The target is a DUF2835 domain-containing protein from Alteromonadaceae.

Target sequence: MKAYFFRLNLAYDECIHFYHASTPHALLMAESGERVQVPAYTLRPFIGHTGIQGRFRLLTDENNKIQSFERVG

Starting minibinder sequence: SNELKRIVNDPTITQKKLRDMLAEVLDVGREVGVEGDPEYRRRVADARRLIARARTVDSLYIAYEVTKQLLEELKRRRAAQQQ

The predicted pose of the binder on its target:
């Protein structure tokens, strides 16, 4: 199990593109400096009326299968 | 699939890179004949707006993904037209 942490602050008018089929992935920068690509639907539960704000933890298994994505701050 | 992909060799995404990519979108769009297509025009407008407003790493990444996906779709259409 590997953990990635993200501090995100995206405006709503930027996040709405994660709902579009033409934007199936999100490219994120982890706090470690690693750049990762995840399915855009991973972020959708966290899109509020002001966008996405907070600190998030992504857990993956040894095959990089996403196990969870949760707000932690 | 439900997979994370690590980006190992990606250069820093800059405004110049995005503007160059948008220029390529416009070039390929003209080549494949979609300049009058409302969906194409809408996606170009979205990409242009995102690029113009991007100030942070996260915002640059969104502009990049929107623009790159459009470019890749156009290149696939061009390839299909050449069969």
């Amino acid at each position: 199990m590997k953990a990635y942490f993200f501090r995100l602050n995206l405006a709503y008018d930027e996040c709405i593109h994660f709902y579009h089929a033409s934007t199936p992935h999100a490219l994120l920068m982890a706090e470690s400096g690693e750049r990762v690509q995840v399915p855009a639907y991973t972020l959708r539960p966290f899109i509020g009326h002001t966008g996405i704000q907070g600190r998030f933890r992504l857990l993956t298994d040894e095959n990089n299968k996403i196990q969870s994505f949760e707000r932690v701050g | 699939s439900n997979e994370l992909k690590r980006i190992v060799n990606d250069p820093t995404i800059t405004q110049k890179k995005l503007r160059d990519m948008l220029a390529e979108v416009l070039d390929v769009g003209r080549e494949v004949g979609v300049e009058g297509d409302p969906e194409y025009r809408r996606r170009v407008a979205d990409a242009r707006r995102l690029i113009a407003r991007a100030r942070t790493v996260d915002s640059l990444y969104i502009a990049y993904e929107v623009t790159k996906q459009l470019l890749e779709e156009l290149k696939r259409r061009r390839a299909a037209q050449q069969q």

All structures and changes in binding described here are computed predictions, not measurements.

## Candidate 1: Ser1 to Tyr

Problem: The starting design is the current lead. What follows from swapping Ser1 to Tyr, at the tip of the binder's opening loop?

Solution: Predicted affinity is lower, and the swap is dropped. Ser1 only grazes the target's Pro39 and Tyr41, and the tyrosine variant cannot be placed on the target with confidence. Such faint contacts do not explain the loss.

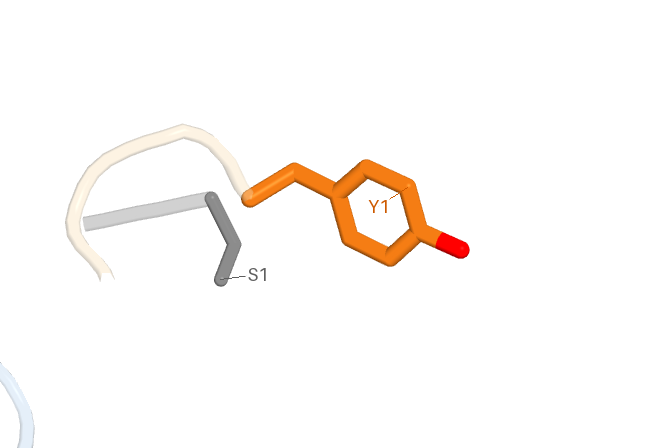
Ser1 to Tyr, with the old side chain gray and the new one orange; target residues, blue in close-ups, are too distant to appear here. Throughout, dashed lines are the polar contacts of just the one model drawn; some don't hold up in repeat predictions, and the text doesn't count them.

## Candidate 2: Tyr61 to Met

Problem: How does the binder fare with Tyr61 to Met, in its third helix?

Solution: It ranks worse, so Tyr61 stays. The tyrosine lies against the target's Leu27, Leu28, Met29 and Arg35 and hydrogen-bonds to that arginine. No reliable bound structure emerges for methionine, but it lacks both the flat ring and the hydroxyl, either of which may matter.

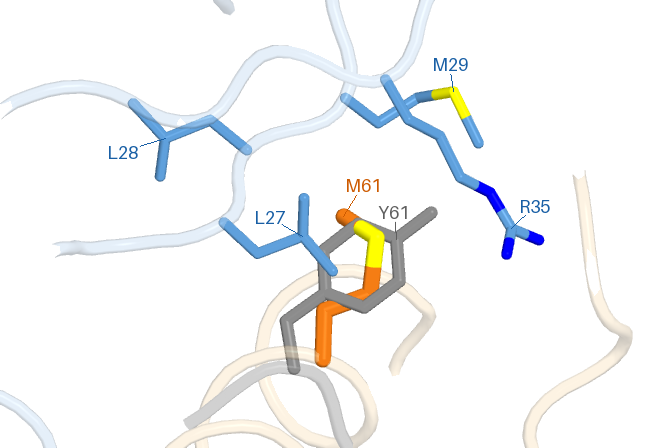
Tyr61 to Met, beside the target's Leu27, Leu28, Met29 and Arg35.

## Candidate 3: Arg6 to Ser

Problem: What does Arg6 to Ser do in the binder's opening loop?

Solution: Predicted affinity is about the same, and the current lead stands. Arginine sits near the target's Lys2, another positive charge. Serine removes that pairing and hydrogen-bonds to target Gln37 through both backbone and side chain. Among other changes, however, binder Ile7 loses its packing and backbone bond with target Arg35, so gains and losses may cancel.

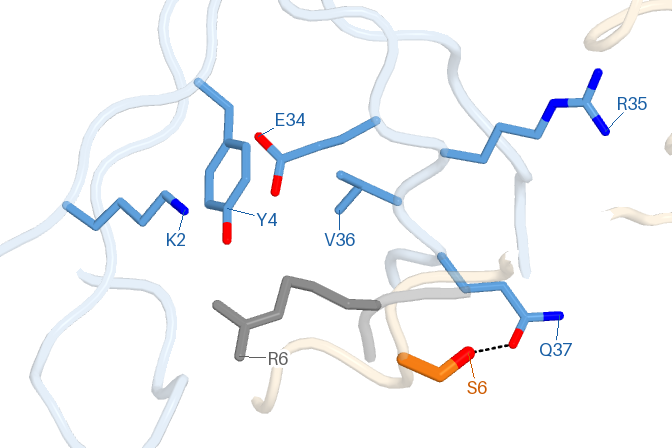
Arg6 to Ser, with target residues including Lys2, Arg35 and Gln37.

## Candidate 4: Ser59 to Met

Problem: Where does Ser59 to Met, in the binder's third helix, leave the design?

Solution: It ranks worse and is set aside. Serine donates a hydrogen bond to the target's Glu14, which a methionine side chain cannot do. A small polar group probably suits this acidic neighbor better, though the variant's own contacts are uncertain.

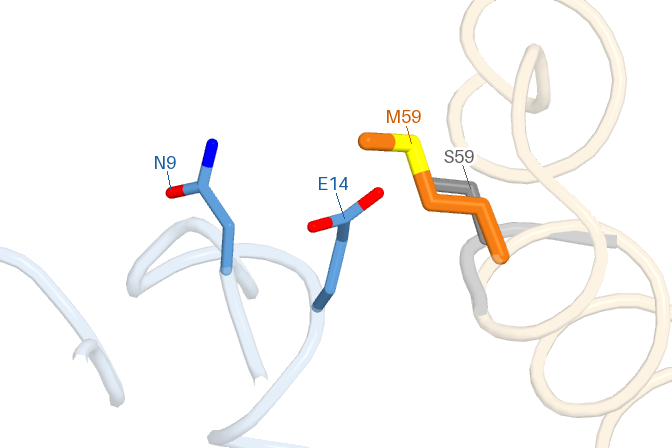
Ser59 to Met, near the target's Asn9 and Glu14.

## Candidate 5: Tyr61 to Glu

Problem: What happens when Tyr61 to Glu puts a negative charge on the binder's third helix?

Solution: Predicted affinity falls, and tyrosine is retained. Glutamate could in principle pair with the target's Arg35, but no trustworthy pose supports that. It also replaces the ring resting on target Leu27, Leu28 and Met29, a nonpolar surface likely to suit a charge poorly.

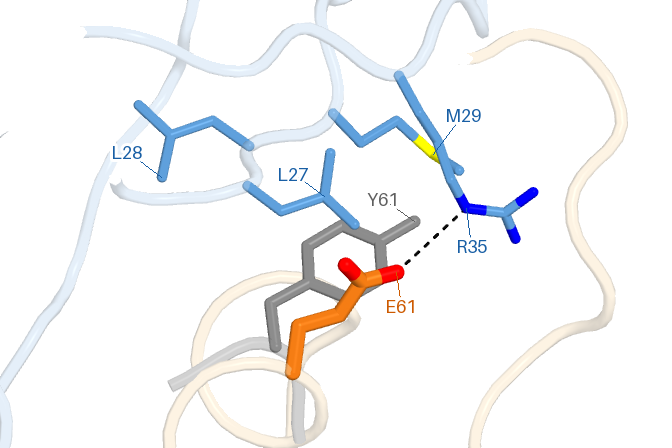
Tyr61 to Glu, with the target's Leu27, Leu28, Met29 and Arg35.

## Candidate 6: Tyr61 to Trp

Problem: How does an aromatic swap at the same binder position, Tyr61 to Trp, compare with the current lead?

Solution: This candidate ranks worse and is not kept. Its placement is unresolved, so the cause can only be inferred. With methionine, glutamate and tryptophan all behind, the target patch around Leu27 and Arg35 seems to prefer tyrosine's particular combination of ring size and hydroxyl.

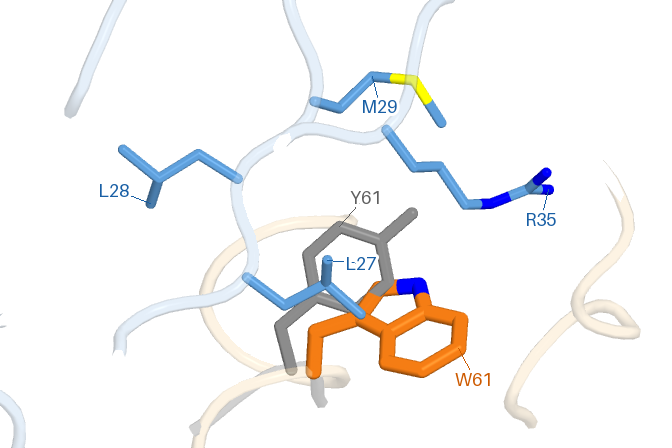
Tyr61 to Trp, alongside the target's Leu27, Leu28, Met29 and Arg35.

## Candidate 7: Gln69 to Leu

Problem: Farther along the binder's third helix, what is the effect of Gln69 to Leu?

Solution: Modelled affinity is lower, so Gln69 remains. It just brushes the target's Ser22 and Pro24, and the leucine variant yields no dependable complex. A polar side chain may be more comfortable at this edge, but the contacts offer little evidence.

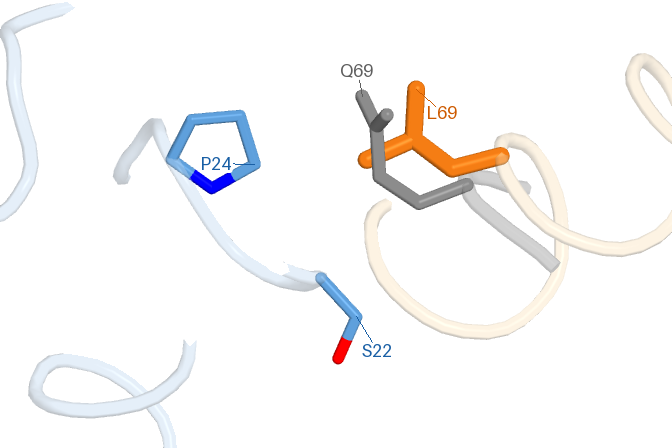
Gln69 to Leu, near the target's Ser22 and Pro24.

## Candidate 8: Val66 to Leu

Problem: Val66 to Leu lengthens a nonpolar side chain in the binder's third helix. How does it rank?

Solution: Worse, leaving the current lead unchanged. Valine rests against the target's His17. Leucine is longer and branches farther from the backbone, so it may fit that spot less well, although its modelled arrangement is too uncertain to show a clash.

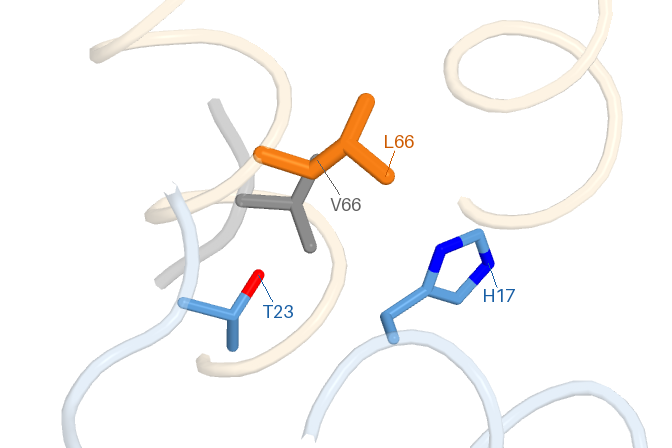
Val66 to Leu, with the target's His17 and Thr23.

## Candidate 9: Glu3 to His

Problem: What comes of Glu3 to His, in the binder's opening loop?

Solution: The ranking is essentially unchanged, and Glu3 is kept. Glutamate only skims the target, whereas histidine packs against target Asn64 and Lys65, and binder Ile7 gains contact with target Gln37. Added contacts evidently need not raise predicted affinity.

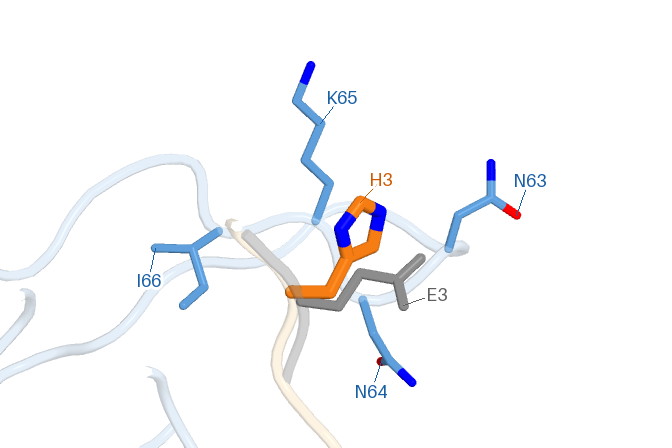
Glu3 to His, beside the target's Asn63, Asn64, Lys65 and Ile66.

## Candidate 10: Thr12 to Pro

Problem: Later in that binder loop, how does Thr12 to Pro affect the design?

Solution: Predicted affinity is higher, and this candidate becomes the current lead. Both residues make only glancing contact with the target's Arg35, but the pose shifts. Binder Glu3 takes over from Asn2 the backbone-to-backbone bond with target Ile66 and gains packing on target Tyr41. Binder Leu4 leaves the target's Tyr4 and Val36 for its Lys65. Proline restricts the backbone, so the benefit plausibly comes from how it sets the loop.

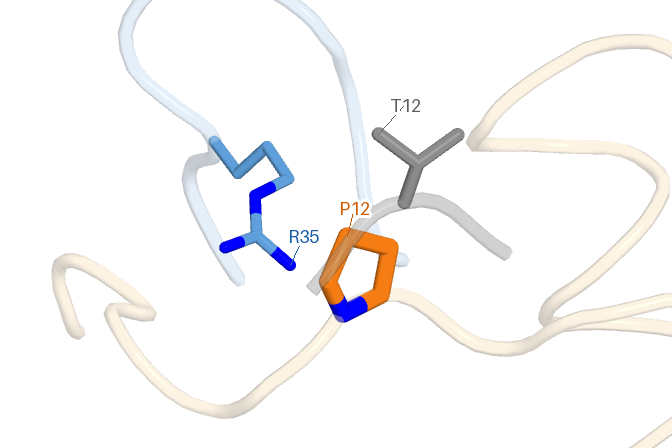
Thr12 to Pro, near the target's Arg35.

## Candidate 11: Arg6 to Asn

Problem: With Pro12 now in the binder, what does the loop swap Arg6 to Asn do?

Solution: It lowers predicted affinity, so Arg6 stays. In the shifted pose, arginine hydrogen-bonds to the target's Gln37 through both backbone and side chain. Asparagine loses these bonds, and binder Glu3 lets go of target Tyr41 and Ile66. Serine bonded to target Gln37 and was tolerated in the starting design, suggesting that this pairing matters more than the charge.

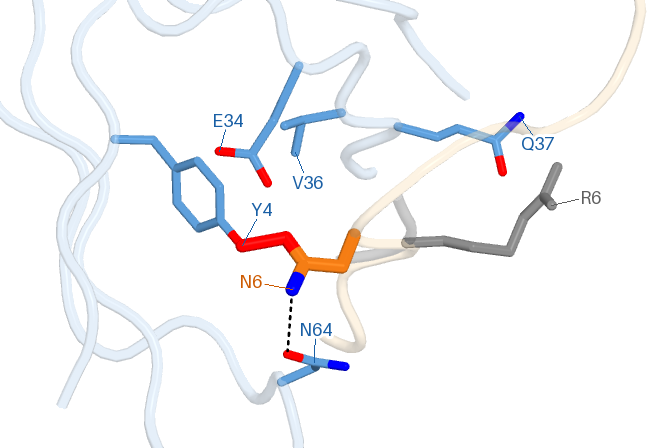
Arg6 to Asn, with the target's Tyr4, Glu34, Val36, Gln37 and Asn64.

## Candidate 12: Lys5 to Pro

Problem: What is the result of Lys5 to Pro, one position earlier in the binder's loop?

Solution: The candidate ranks far better and takes over as the current lead. Lysine lies among the target's Tyr4, Val36, Leu58, Thr60, Asn64 and Ile66, hydrogen-bonding to that tyrosine and asparagine. Proline keeps just the packing on target Leu58 and Ile66, while binder Arg6 and Ile7 gain packing on target Gln37 and Glu34, respectively. A rigid, uncharged ring may suit this largely nonpolar site well enough to outweigh the lost hydrogen bonds.

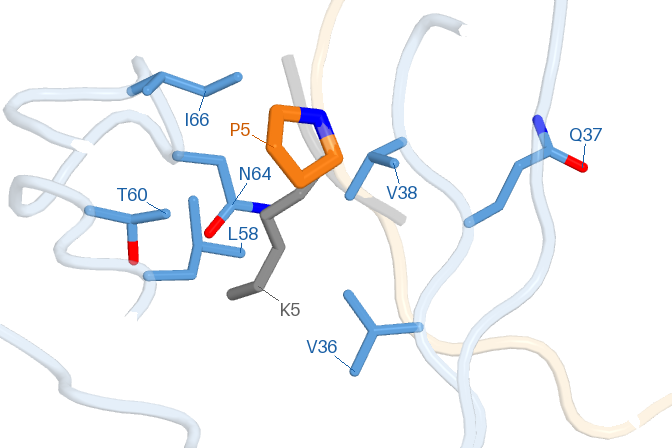
Lys5 to Pro, among target residues including Val36, Leu58, Asn64 and Ile66.

## Candidate 13: Asn9 to Gln

Problem: Asn9 to Gln adds a methylene to a side chain in the same binder loop. What follows?

Solution: Predicted affinity is far lower, and the swap is discarded. Either amide scarcely reaches the target's Arg35, so the contacts do not account for the drop. Asparagine might support a local backbone shape that glutamine does not, but this is conjecture.

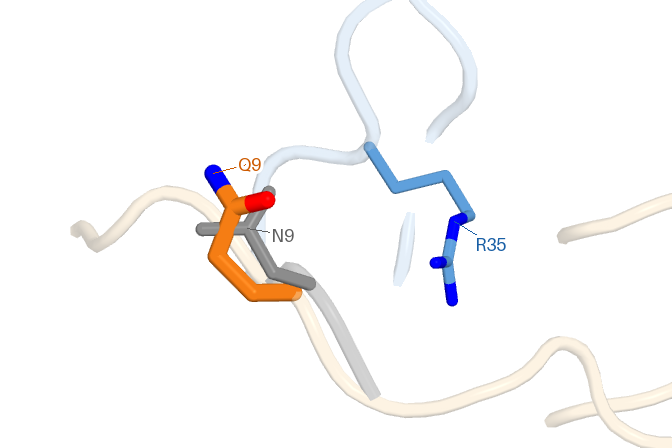
Asn9 to Gln, near the target's Arg35.

## Candidate 14: Asp10 to Gln

Problem: How does the binder respond to the neighboring loop swap, Asp10 to Gln?

Solution: It ranks worse, and Asp10 is retained. The residue's backbone hydrogen bond to the target's Arg35 survives. Elsewhere, binder Val8 loses its packing on that arginine, and binder Glu65 parts from target Thr23. Aspartate may help position the loop, and its charge may complement the arginine.

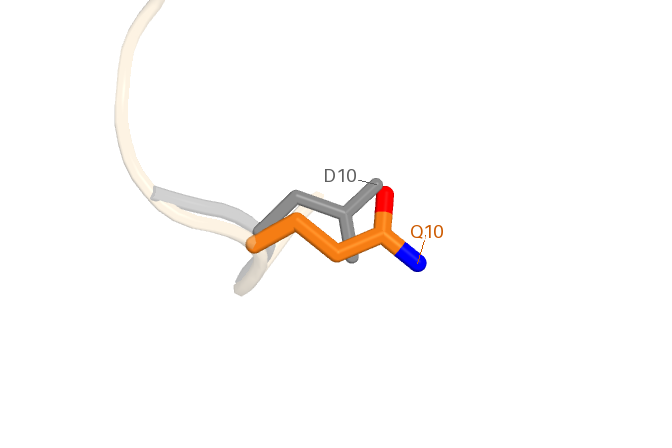
Asp10 to Gln, with no target residue near enough to be drawn.

## Candidate 15: Val66 to Thr

Problem: Back in the binder's third helix, how does Val66 to Thr compare?

Solution: Computed affinity is lower, so valine stays. Threonine has a similar shape but trades a methyl for a hydroxyl, and packing on the target's His17 fades to a light touch. A new hydrogen bond from binder Asp46 to that histidine does not make up the difference. Together with the leucine result, this suggests that both valine's shape and its nonpolar surface matter.

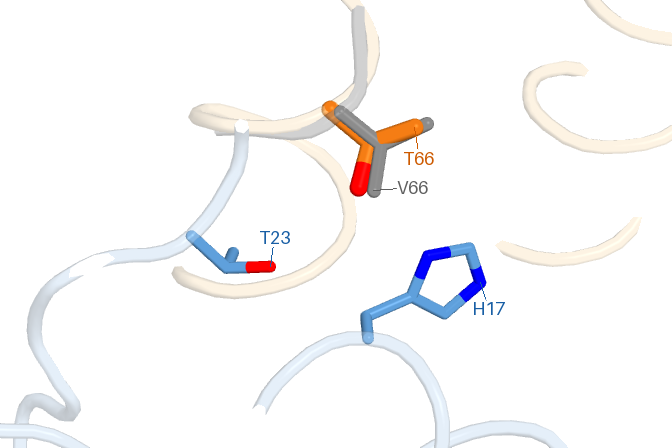
Val66 to Thr, beside the target's His17 and Thr23.

## Candidate 16: Glu65 to Gln

Problem: Glu65 to Gln turns an acid into an amide in the binder's third helix. Where does it rank?

Solution: It ranks better and is carried forward as the current lead. Glutamine keeps glutamate's packing on the target's Thr23, adds packing on target His25 and hydrogen-bonds to that histidine's backbone. An amide can donate a hydrogen bond where a carboxylate cannot, which may explain the gain. Elsewhere, binder Arg53 gains contact with target Glu14, while binder Tyr61 loses contact with target Ala26.

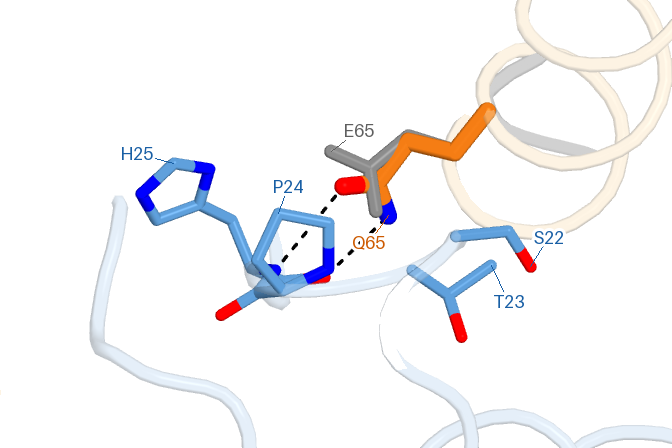
Glu65 to Gln, with the target's Ser22, Thr23, Pro24 and His25.

## Candidate 17: Arg53 to His

Problem: What does Arg53 to His do in the binder's second helix?

Solution: Predicted affinity holds roughly level, and the current lead keeps Arg53. Arginine forms a salt bridge with the target's Asp13 and leans on its Glu14, while histidine makes no consistent contact. The bridge appears to contribute little, perhaps because water competes for both charges.

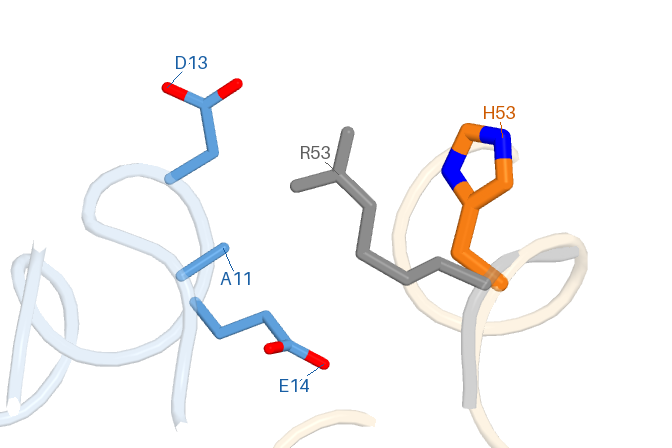
Arg53 to His, near the target's Ala11, Asp13 and Glu14.

## Candidate 18: Val57 to Tyr

Problem: How does Val57 to Tyr, early in the binder's third helix, turn out?

Solution: It ranks far worse and is not adopted. Valine nestles against the target's Leu27, Met29 and Arg35. Tyrosine loses the leucine contact, and binder Val8 comes away from target Arg35, although binder Tyr61 regains target Ala26. The ring is probably too bulky for a spot where the binder's helix and loop meet the same target residues.

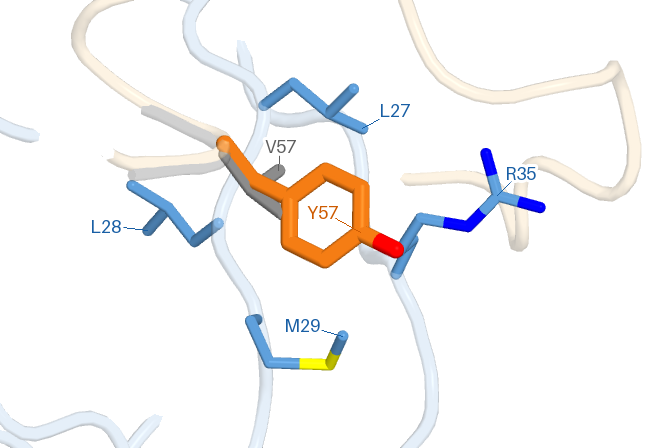
Val57 to Tyr, beside the target's Leu27, Leu28, Met29 and Arg35.

## What the predictions favor

The best design overall is candidate 16, which carries Lys5 to Pro, Thr12 to Pro and Glu65 to Gln. It ranks far better than the start, and its interface is predicted with confidence.

Final sequence: SNELPRIVNDPPITQKKLRDMLAEVLDVGREVGVEGDPEYRRRVADARRLIARARTVDSLYIAYQVTKQLLEELKRRRAAQQQ

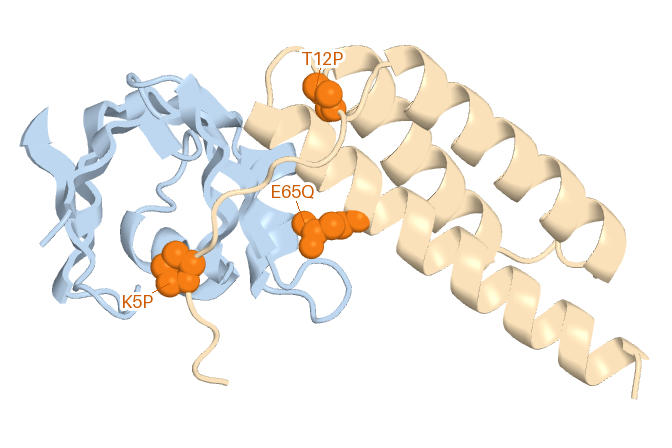
The whole final complex, with the target pale blue, the binder pale orange and the side chains that differ from the start as orange spheres.

The predictions favor a binder loop with restricted flexibility lying along the target's strands. Binder Pro5 supplies a compact nonpolar ring against target Val38 and Ile66, while binder Pro12 appears to act through loop shape. Binder Arg6 and Val8 pair their backbones with target Gln37 and Arg35, respectively. The binder's short Asn9 and Asp10 are both preferred to glutamine, strongly so at position 9.

On the binder's third helix, they favor a small nonpolar valine at 57 against target Leu27, Met29 and Arg35, and another at 66 against target His17. Binder position 61 calls for tyrosine, which in the final complex packs against target His25 and Leu27 and hydrogen-bonds to target Gln37. A neutral amide at binder position 65 reaches the backbone of target His25. Binder Leu50 and Ile62 add packing around target Glu14 and His17, though no swap tests them.

The predictions disfavor larger side chains at binder positions 57 and 66, a hydroxyl at 66, nonpolar replacements for Ser59 or Gln69, tyrosine at 1, asparagine at 6, and every tested substitute for Tyr61. Binder positions 3 and 53 look more forgiving, each accepting histidine with little change in predicted affinity.